# Designing a minibinder for Rv2688c

The target is the fluoroquinolones export ATP-binding protein Rv2688c of *Mycobacterium tuberculosis*.

Target sequence: MTALNRAVASARVGTEVIRVRGLTFRYPKAAEPAVRGMEFTVGRGEIFGLLGPSGAGKSTTQKLLIGLLRDHGGQATVWDKEPAEWGPDYYERIGVSFELPNHYQKLTGYENLRFFASLYAGATADPMQLLAAVGLADDAHTLVGKYSKGMQMRLPFARSLINDPELLFLDEPTSGLDPVNARKIKDIIVDLKARGRTIFLTTHDMATADELCDRVAFVVDGRIVALDSPTELKIARSRRRVRVEYRGDGGGLETAEFGMDGLADDPAFHSVLRNHHVETIHSREASLDDVFVEVTGRQLT

Starting binder sequence: HMSNEEVEKILFELGEEIKKEKKELKELLKKAKREGSEELLKEYEKNKKVVDKKRFYFMYAFFIFLERVEAEANQ

This is the structural model for those sequences.
């Protein structure tokens, strides 16, 4: 197969792992739908994030894709099947990590992972290697009930990797972790993507989404209100201003701001450059937090 | 009605049952191959379907249980 033929074949192979079209869902007896017409896809090898406040529909959407909630409107498929159409093989191929730790407190970390590994039909990862990856190797034989809260928060992520899944569903994967342990989890997520795994995560943490996700969807009141890469979202909502720090006539540090558009013809900008010693020139770009507030009019909680 | 501790125990017992039945399946397949028995292979396939359904039910019930616990903690 020539290089061109391989490129064409690759482009025509189904690269979408998740497809959601007009997805709606209402909990029994709820006055309003929790999901109100979501539309998105997730590509193979992509880190895709749902980002928004509590109650926005992130968790509900994730549960529909995992197959824990049924009877939705619209379509939601994983590998071209509705989750409800999958048999036993679905949970062999996915990994799931919920936010709150739920492990057997009277078993060690090792015993917990070994117990869950025993439930899979296929090959499973070595529990010691999983514990080492999340920084728990030295505590493998300590009862989980004696783990600190931070140690217990890392076990759901380790458990989600037991079956070497092709697709991971991660709910707030770094919540409650100190920076060192959050870094370990983030590095594993990046490595999983580098190895071709697909990741669907939910978070309210804009910095985490900005760092990890290839694309993010802002979710409010059961709807996606913006969807793009973090970089494109920030550029589209940038103020397009330039900040100059320079030495004034007395030698003190002074600051001026200018519009980026038309900067070449801005006489005030040229005057600063011509008549003063410039220390710094910086463009001012929006944070992902700023973009969310602007697009939704809401604060994140 | 049933406490979270009670549900957790029932799920643990189901998991141990599944582990035992997986071991029995492996022994049945070994015997079928050793004897070249088509009848034992059919029995293996039948029993494998039952174990696969139990594994699916465990994973589904466990994830539902985790959701229940999370929902209660967030009230």
């Amino acid at each position: 197969m020539t290089a061109l033929n391989r490129a064409v074949a690759s482009a025509r192979v189904g690269t979408e792992v998740i497809r959601v079209r007009g997805l709606t869902f209402r909990y029994p007896k709820a006055a309003e739908p929790a999901v109100r017409g979501m539309e998105f896809t997730v590509g193979r090898g992509e880190i895709f994030g749902l980002l928004g406040p509590s109650g926005a529909g992130k968790s509900t959407t994730q549960k529909l894709l995992i197959g824990l909630l049924r009877d939705h409107g619209g379509q939601a498929t994983v590998w071209d099947k509705e989750p409800a159409e999958w048999g036993p093989d679905y949970y062999e191929r996915i990994g799931v990590s919920f936010e709150l730790p739920n492990h057997y407190q009277k078993l060690t970390g090792y015993e917990n992972l070994r117990f869950f590994a025993s439930l899979y039909a296929g090959a499973t990862a070595d529990p010691m290697q999983l514990l080492a990856a999340v920084g728990l190797a030295d505590d493998a034989h300590t009862l989980v009930g004696k783990y600190s809260k931070g140690m217990q928060m890392r076990l759901p992520f380790a458990r989600s990797l037991i079956n070497d899944p092709e697709l991971l569903f991660l709910d707030e994967p770094t919540s409650g972790l100190d920076p060192v342990n959050a870094r370990k989890i983030k590095d594993i997520i990046v490595d999983l993507k580098a190895r071709g795994r697909t990741i669907f995560l939910t978070t309210h943490d804009m910095a985490t989404a900005d760092e990890l996700c290839d694309r993010v969807a802002f979710v409010v009141d059961g709807r996606i209100v913006a969807l793009d890469s973090p970089t494109e979202l920030k550029i589209a909502r940038s103020r397009r201003r330039v900040r100059v720090e320079y030495r004034g006539d007395g030698g003190g540090l002074e600051t001026a701001e200018f519009g980026m558009d038309g900067l070449a013809d801005d006489p005030a900008f040229h005057s600063v450059l011509r008549n003063h010693h410039v220390e710094t020139i910086h463009s001012r770009e929006a944070s992902l937090d700023d973009v969310f507030v602007e697009v939704t009019g809401r604060q994140l909680t | 009605h049933m406490s979270n501790e009670e549900v957790e125990k029932i799920l643990f017992e189901l998991g141990e049952e599944i582990k035992k039945e997986k071991k029995e399946l492996k022994e049945l397949l070994k015997k079928a191959k050793r004897e070249g028995s088509e009848e034992l292979l059919k029995e293996y396939e039948k029993n494998k379907k039952v174990v696969d359904k139990k594994r699916f039910y465990f994973m589904y019930a466990f994830f539902i249980f985790l959701e229940r616990v999370e929902a209660e903690a967030n009230q």

All structures and binding outcomes here are computed predictions, not measurements.

## Trial 1

Binder E8 rests against target Y104, and binder I64 against target L68. What do E8N and I64M do to predicted affinity?

They raise it, and this variant becomes the parent sequence. Both new residues keep the same partners, so the contacts do not explain the gain or show which substitution matters.

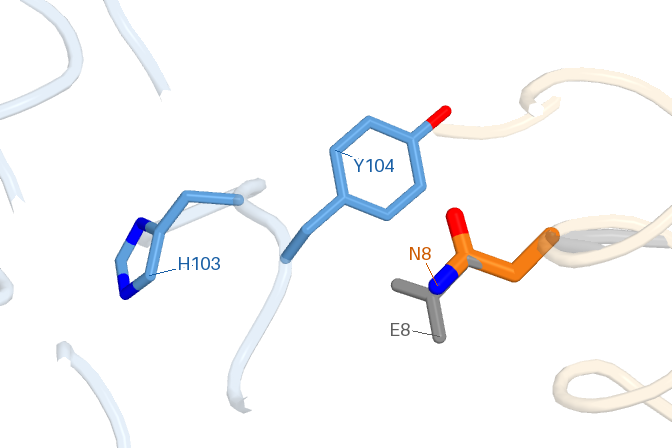
E8N beside target H103 and Y104, with the old side chain gray, the new one orange and target residues blue. Here and below, any dashes link polar atoms that lie close in one sampled model; only those that persist from model to model count as bonds in the text.

## Trial 2

Binder R55 forms a salt bridge with target E92 and touches A121, while binder E67 pairs with target K63. Do R55L and E67Q give the target a stronger partner than the parent sequence?

No, a far weaker one is predicted. The variant cannot be placed reliably on the target, so its contacts are unknown. Neutralizing both salt bridges probably costs the second helix its anchors, though either loss could dominate.

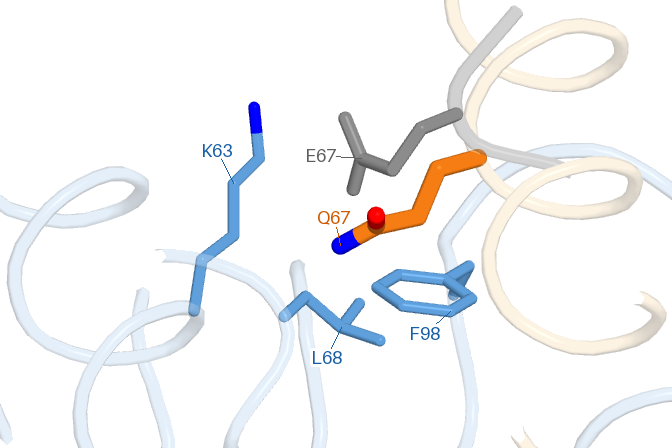
E67Q near target K63, L68 and F98, with the variant superimposed on the earlier design's pose.

## Trial 3

Binder F12 lies against target Y104 and F115, K22 hydrogen-bonds to the target backbone at S118 and Y120, L66 meets F98 and N102, and A73 grazes L100. True or false: with F12E, K22N, L66N and A73F, the binder no longer binds as well as the parent sequence.

True, it is predicted to bind less well. E12 loses target F115, and N22 bonds to L119 in place of Y120. N66 adds a backbone hydrogen bond to target L100, and F73 reaches L100 and K149. These additions may not repay the cost of putting polar groups against aromatic rings at binder positions 12 and 66.

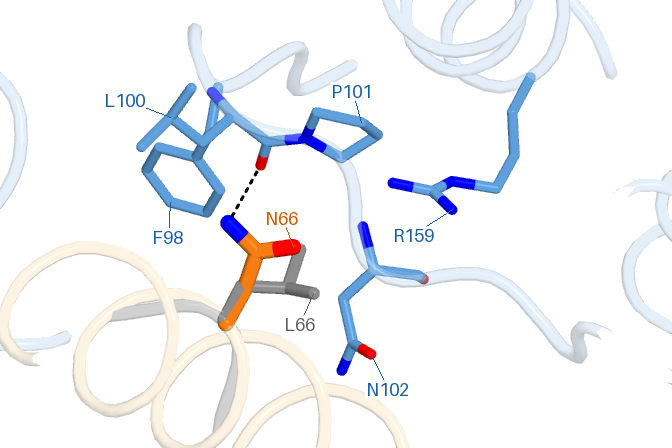
L66N with target F98, L100, N102 and R159.

## Trial 4

Binder E16 touches target F115, I18 touches L119, and F63 nestles among L68, Y91, V96 and F98. Binder E70 meets target L100, close to the similarly charged E99 and D171. Do E16M, I18V, F63L and E70A impair binding?

Yes, predicted binding is impaired. M16, V18 and L63 keep their partners, while A70 only brushes target L100. The smaller side chains at 18, 63 and 70 may fill the interface less completely, outweighing any relief from charge repulsion.

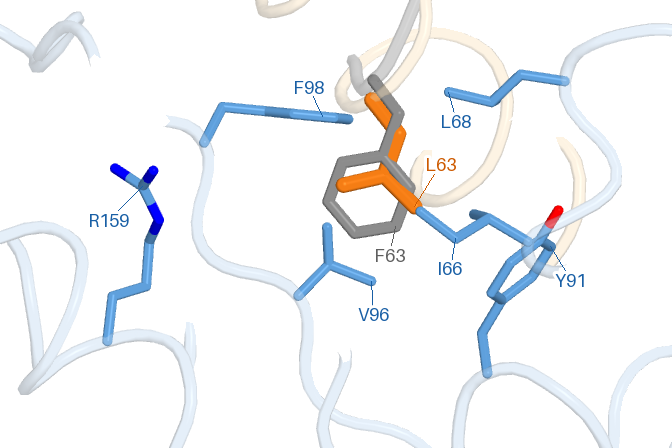
F63L among target L68, Y91, V96 and F98.

## Trial 5

Binder L11 skims target Y104 and F115, E16 touches F115, Y60 leans on L68, and E70 on L100. How do L11F, E16K, Y60H and E70F change predicted affinity?

They reduce it sharply. H60 gains a hydrogen bond to target Y91, but F11 and K16 make only glancing contact, and F70 finds no lasting partner. Elsewhere, despite some new contacts, binder F58 loses target F115 and F116, and binder F62 loses R159. This loosening of the aromatic core is a plausible cause.

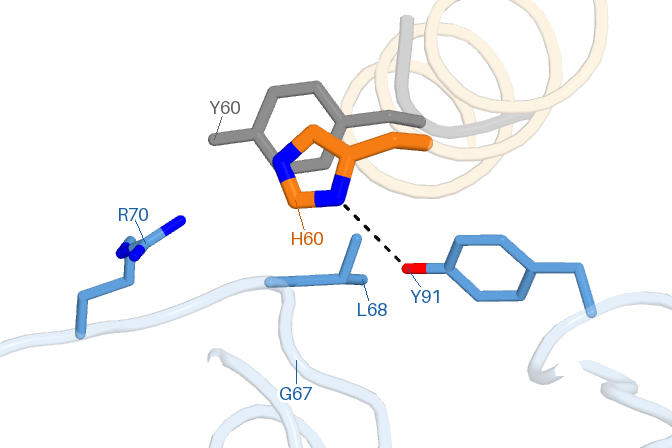
Y60H near target G67, L68, R70 and Y91.

## Trial 6

Binder M59, in the second helix, sits among target Y91, L119 and Y120. Does M59W make a stronger partner for the target?

Yes, a stronger one is predicted, and W59 joins the parent sequence. Tryptophan keeps those neighbors and also reaches target F116. Its broad, rigid ring probably fills this aromatic pocket better than methionine, and as the only substitution it earns the credit.

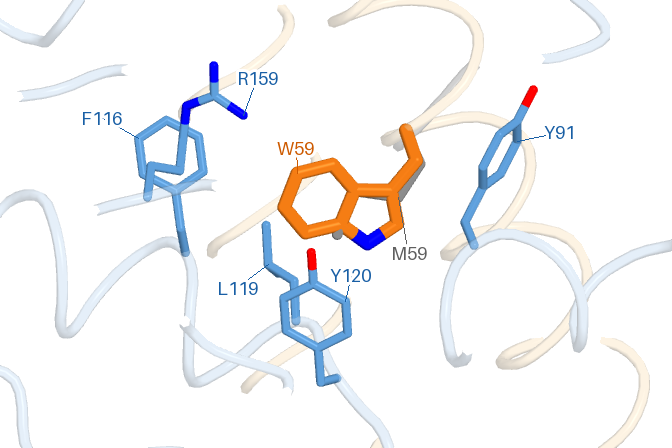
M59W among target Y91, F116, L119 and Y120.

## Trial 7

Binder K19 touches target S118, K23 has no stable partner, F63 occupies the pocket by L68 and F98, and E67 pairs with target K63. True or false: with K19I, K23E, F63Y and E67D, the binder no longer binds as well.

False; it is predicted to bind better, and all these substitutions enter the parent sequence. I19 extends to target F115 and L119, E23 stays clear, and Y63 keeps the same neighbors. D67 holds the salt bridge and adds target F98. Binder W59 gains a hydrogen bond to the L119 backbone, while binder E16 leaves F115. Better nonpolar coverage by I19 may help, but its effect is not isolated.

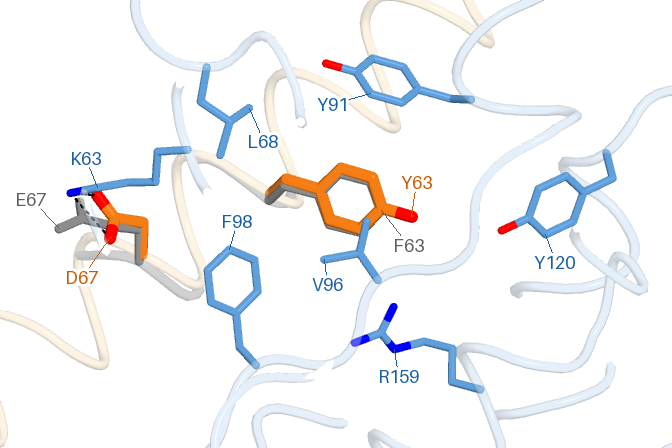
F63Y and E67D with target K63, L68, Y91, V96 and F98.

## Trial 8

Binder F12 now contacts target Y104, L107 and F115, while G15 grazes F115 and L119. Binder Y60 meets target L68, and Y63 fills the adjoining pocket. Do F12M, G15Q, Y60N and Y63F impair binding?

Yes, the predicted impairment is large. M12 and F63 keep their partners, and N60 trades target L68 for a hydrogen bond to Y91. Q15 reaches target Y104, F115, F116 and L119, forming new hydrogen bonds. However, binder I19 loses L119, R55 loses A121 and F58 loses F115. Glutamine may be wedging into space that glycine left free for close packing.

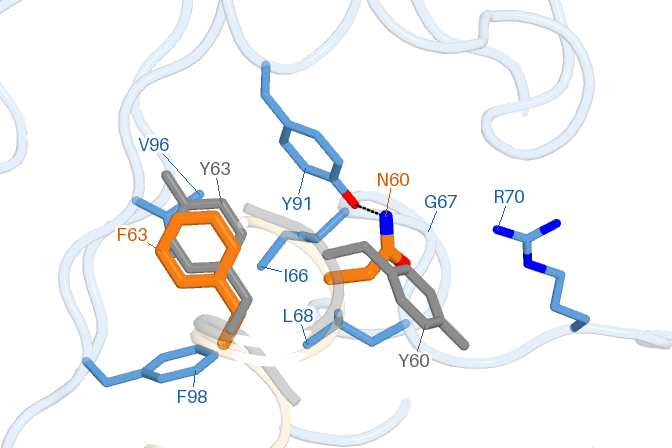
Y63F and Y60N near target L68, Y91, V96 and F98.

## Trial 9

Binder K53 makes no lasting contact, and E70 lies near the target's acidic E99 and D171. What do K53Q and E70K do to predicted affinity?

They leave it about the same, so the parent sequence stays. Q53 brushes target P88, and K70 forms salt bridges with E99 and D171. Binder W59 loses its backbone hydrogen bond and D67 loses target F98, which may offset the better charge match.

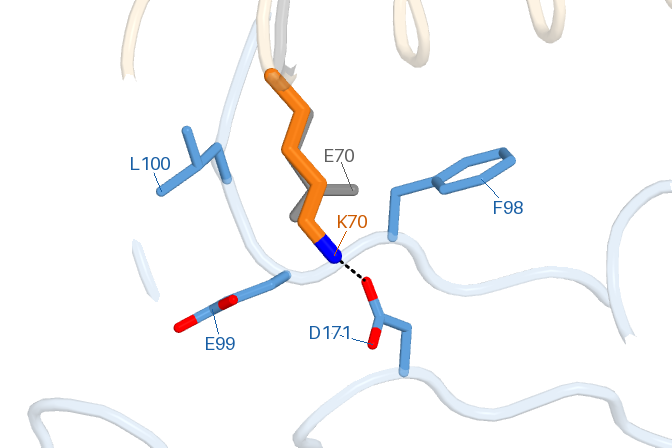
E70K beside target E99, L100 and D171.

## Trial 10

Binder L11 skims target Y104, F56 covers G87, P88 and Y91, W59 fills the pocket by F116, and F65 meets N102. Do L11I, F56V, W59F and F65S yield a stronger partner?

No, a weaker one is predicted. I11 stays marginal and S65 hydrogen-bonds to target N102. V56 retains only P88, and F59 gives up both F116 and the bond to L119. Shrinking these aromatic side chains probably leaves gaps, consistent with the earlier benefit of tryptophan.

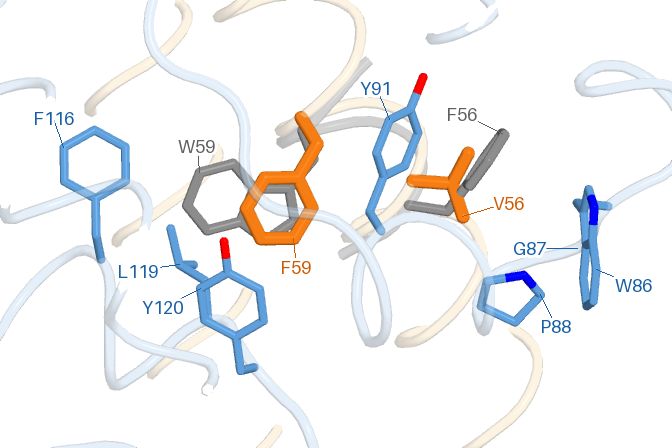
W59F and F56V with target G87, P88, Y91, F116 and L119.

## Trial 11

Binder K53 has no regular partner, and Y60 rests against target L68. True or false: with K53Q and Y60H, the binder no longer binds as well.

False; it is predicted to bind about as well, and the parent sequence is kept. Q53 grazes target P88, while H60 swaps L68 for Y91 and a hydrogen bond to the G67 backbone. The exchange appears even, suggesting that Y60H alone did not cause the drop in trial 5.

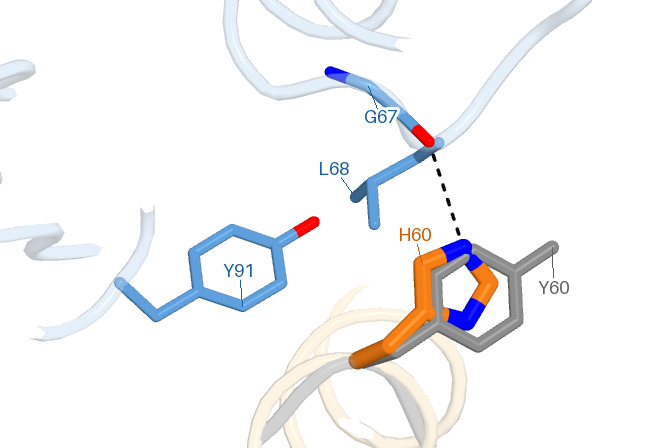
Y60H beside target G67, L68 and Y91.

## Trial 12

Binder N8 touches target Y104, F56 covers G87, P88 and Y91, V69 has no settled contact, and E70 meets L100. Do N8D, F56Y, V69L and E70K impair binding?

No; predicted binding is essentially intact, and the parent sequence remains. D8 and Y56 keep their partners, suggesting that either ring suits position 56. L69 reaches target N102 and K70 pairs with D171, but binder F65 loses N102 and D67 loses F98, so gains and losses may cancel.

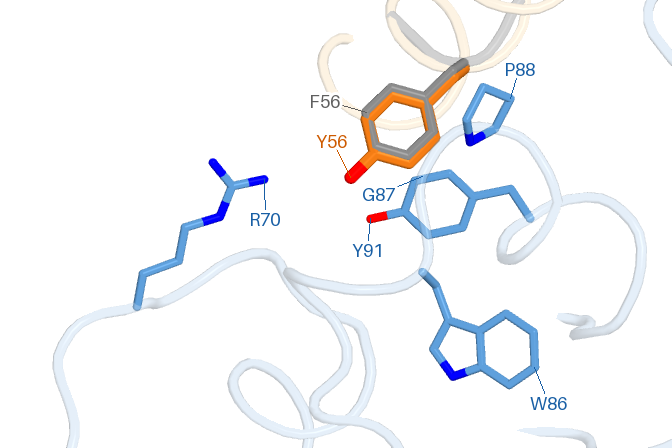
F56Y near target W86, G87, P88 and Y91.

## Trial 13

Binder F12 contacts target Y104, L107 and F115, Y60 meets L68, F62 lies against F116 and R159, and E70 touches L100. What do F12V, Y60K, F62T and E70W do to predicted affinity?

They reduce it greatly. V12 keeps only target Y104, T62 hardly reaches F116, and W70 just grazes E99. K60 bonds to the target's G67 backbone but brings positive charge near target R70, and binder W59 loses L119. Removing the phenylalanine rings probably undermines the core, with repulsion perhaps adding to the cost.

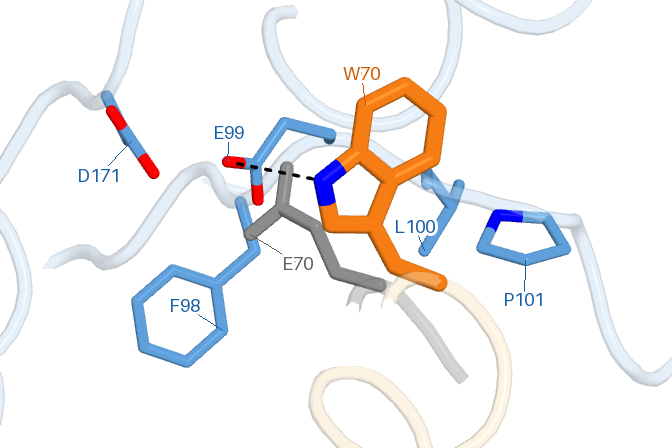
E70W near target F98, E99, L100 and D171.

## Trial 14

Binder V69, late in the second helix, has no consistent target contact. Does V69L give the target a stronger partner?

No, an equivalent one is predicted, and the parent sequence stands. L69 picks up target N102 as binder F65 loses it, and binder E70 gains F98. The contact with N102 seems simply to change hands.

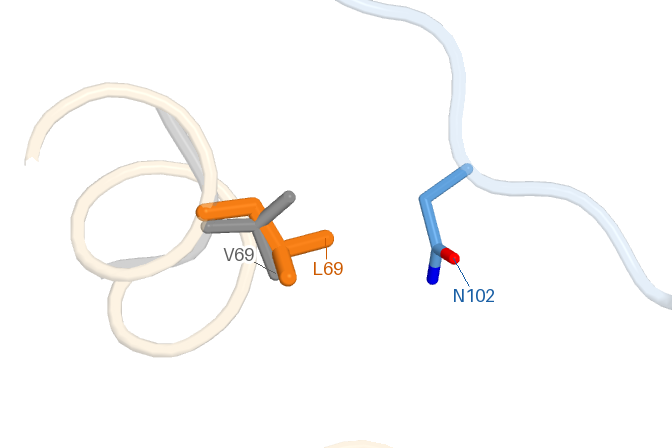
V69L beside target N102.

## What the predictions favor

The best design comes from trial 7 and carries E8N, K19I, K23E, M59W, F63Y, I64M and E67D. It is predicted to bind far better than the starting binder, with a confidently modelled interface.

Final binder sequence: HMSNEEVNKILFELGEEIIKEKEELKELLKKAKREGSEELLKEYEKNKKVVDKKRFYFWYAFYMFLDRVEAEANQ

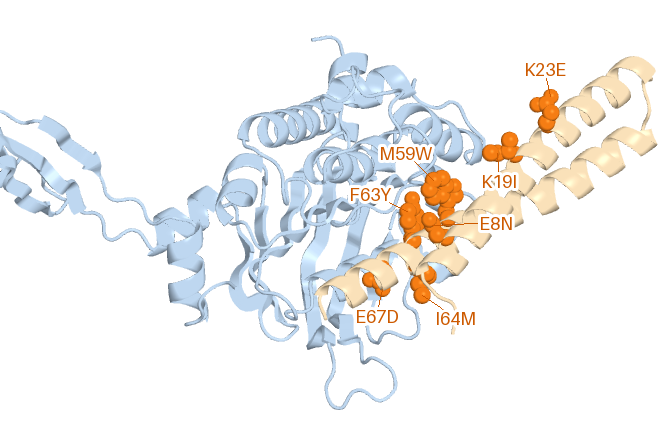
The final complex, with the target pale blue, the binder pale orange and side chains that differ from the start as orange spheres.

The predictions favor a broad aromatic face. Tryptophan at binder position 59, among target Y91, F116, L119 and Y120, has the clearest support. Combined substitutions also point to phenylalanine at 12, 58 and 62 against the target's F115 and F116 patch, and to phenylalanine or tyrosine at 56, by P88. The best design puts tyrosine at 63 in the pocket by target L68 and F98, leucine at 66 against F98, and isoleucine at 18 and 19 against L119.

Around this face, the predictions favor keeping binder R55 opposite target E92, an acid at 67 opposite target K63, and binder K22 within reach of the target backbone. Binder position 60 tolerates histidine, while lysine at 70 and leucine at 69 bring no net gain.

The changes to avoid, each seen only in combination, are shrinking the core rings, putting polar side chains at binder positions 12 and 66, crowding G15, placing a large ring at 70 and removing both salt bridges. Extra hydrogen bonds do not appear to make up for lost packing.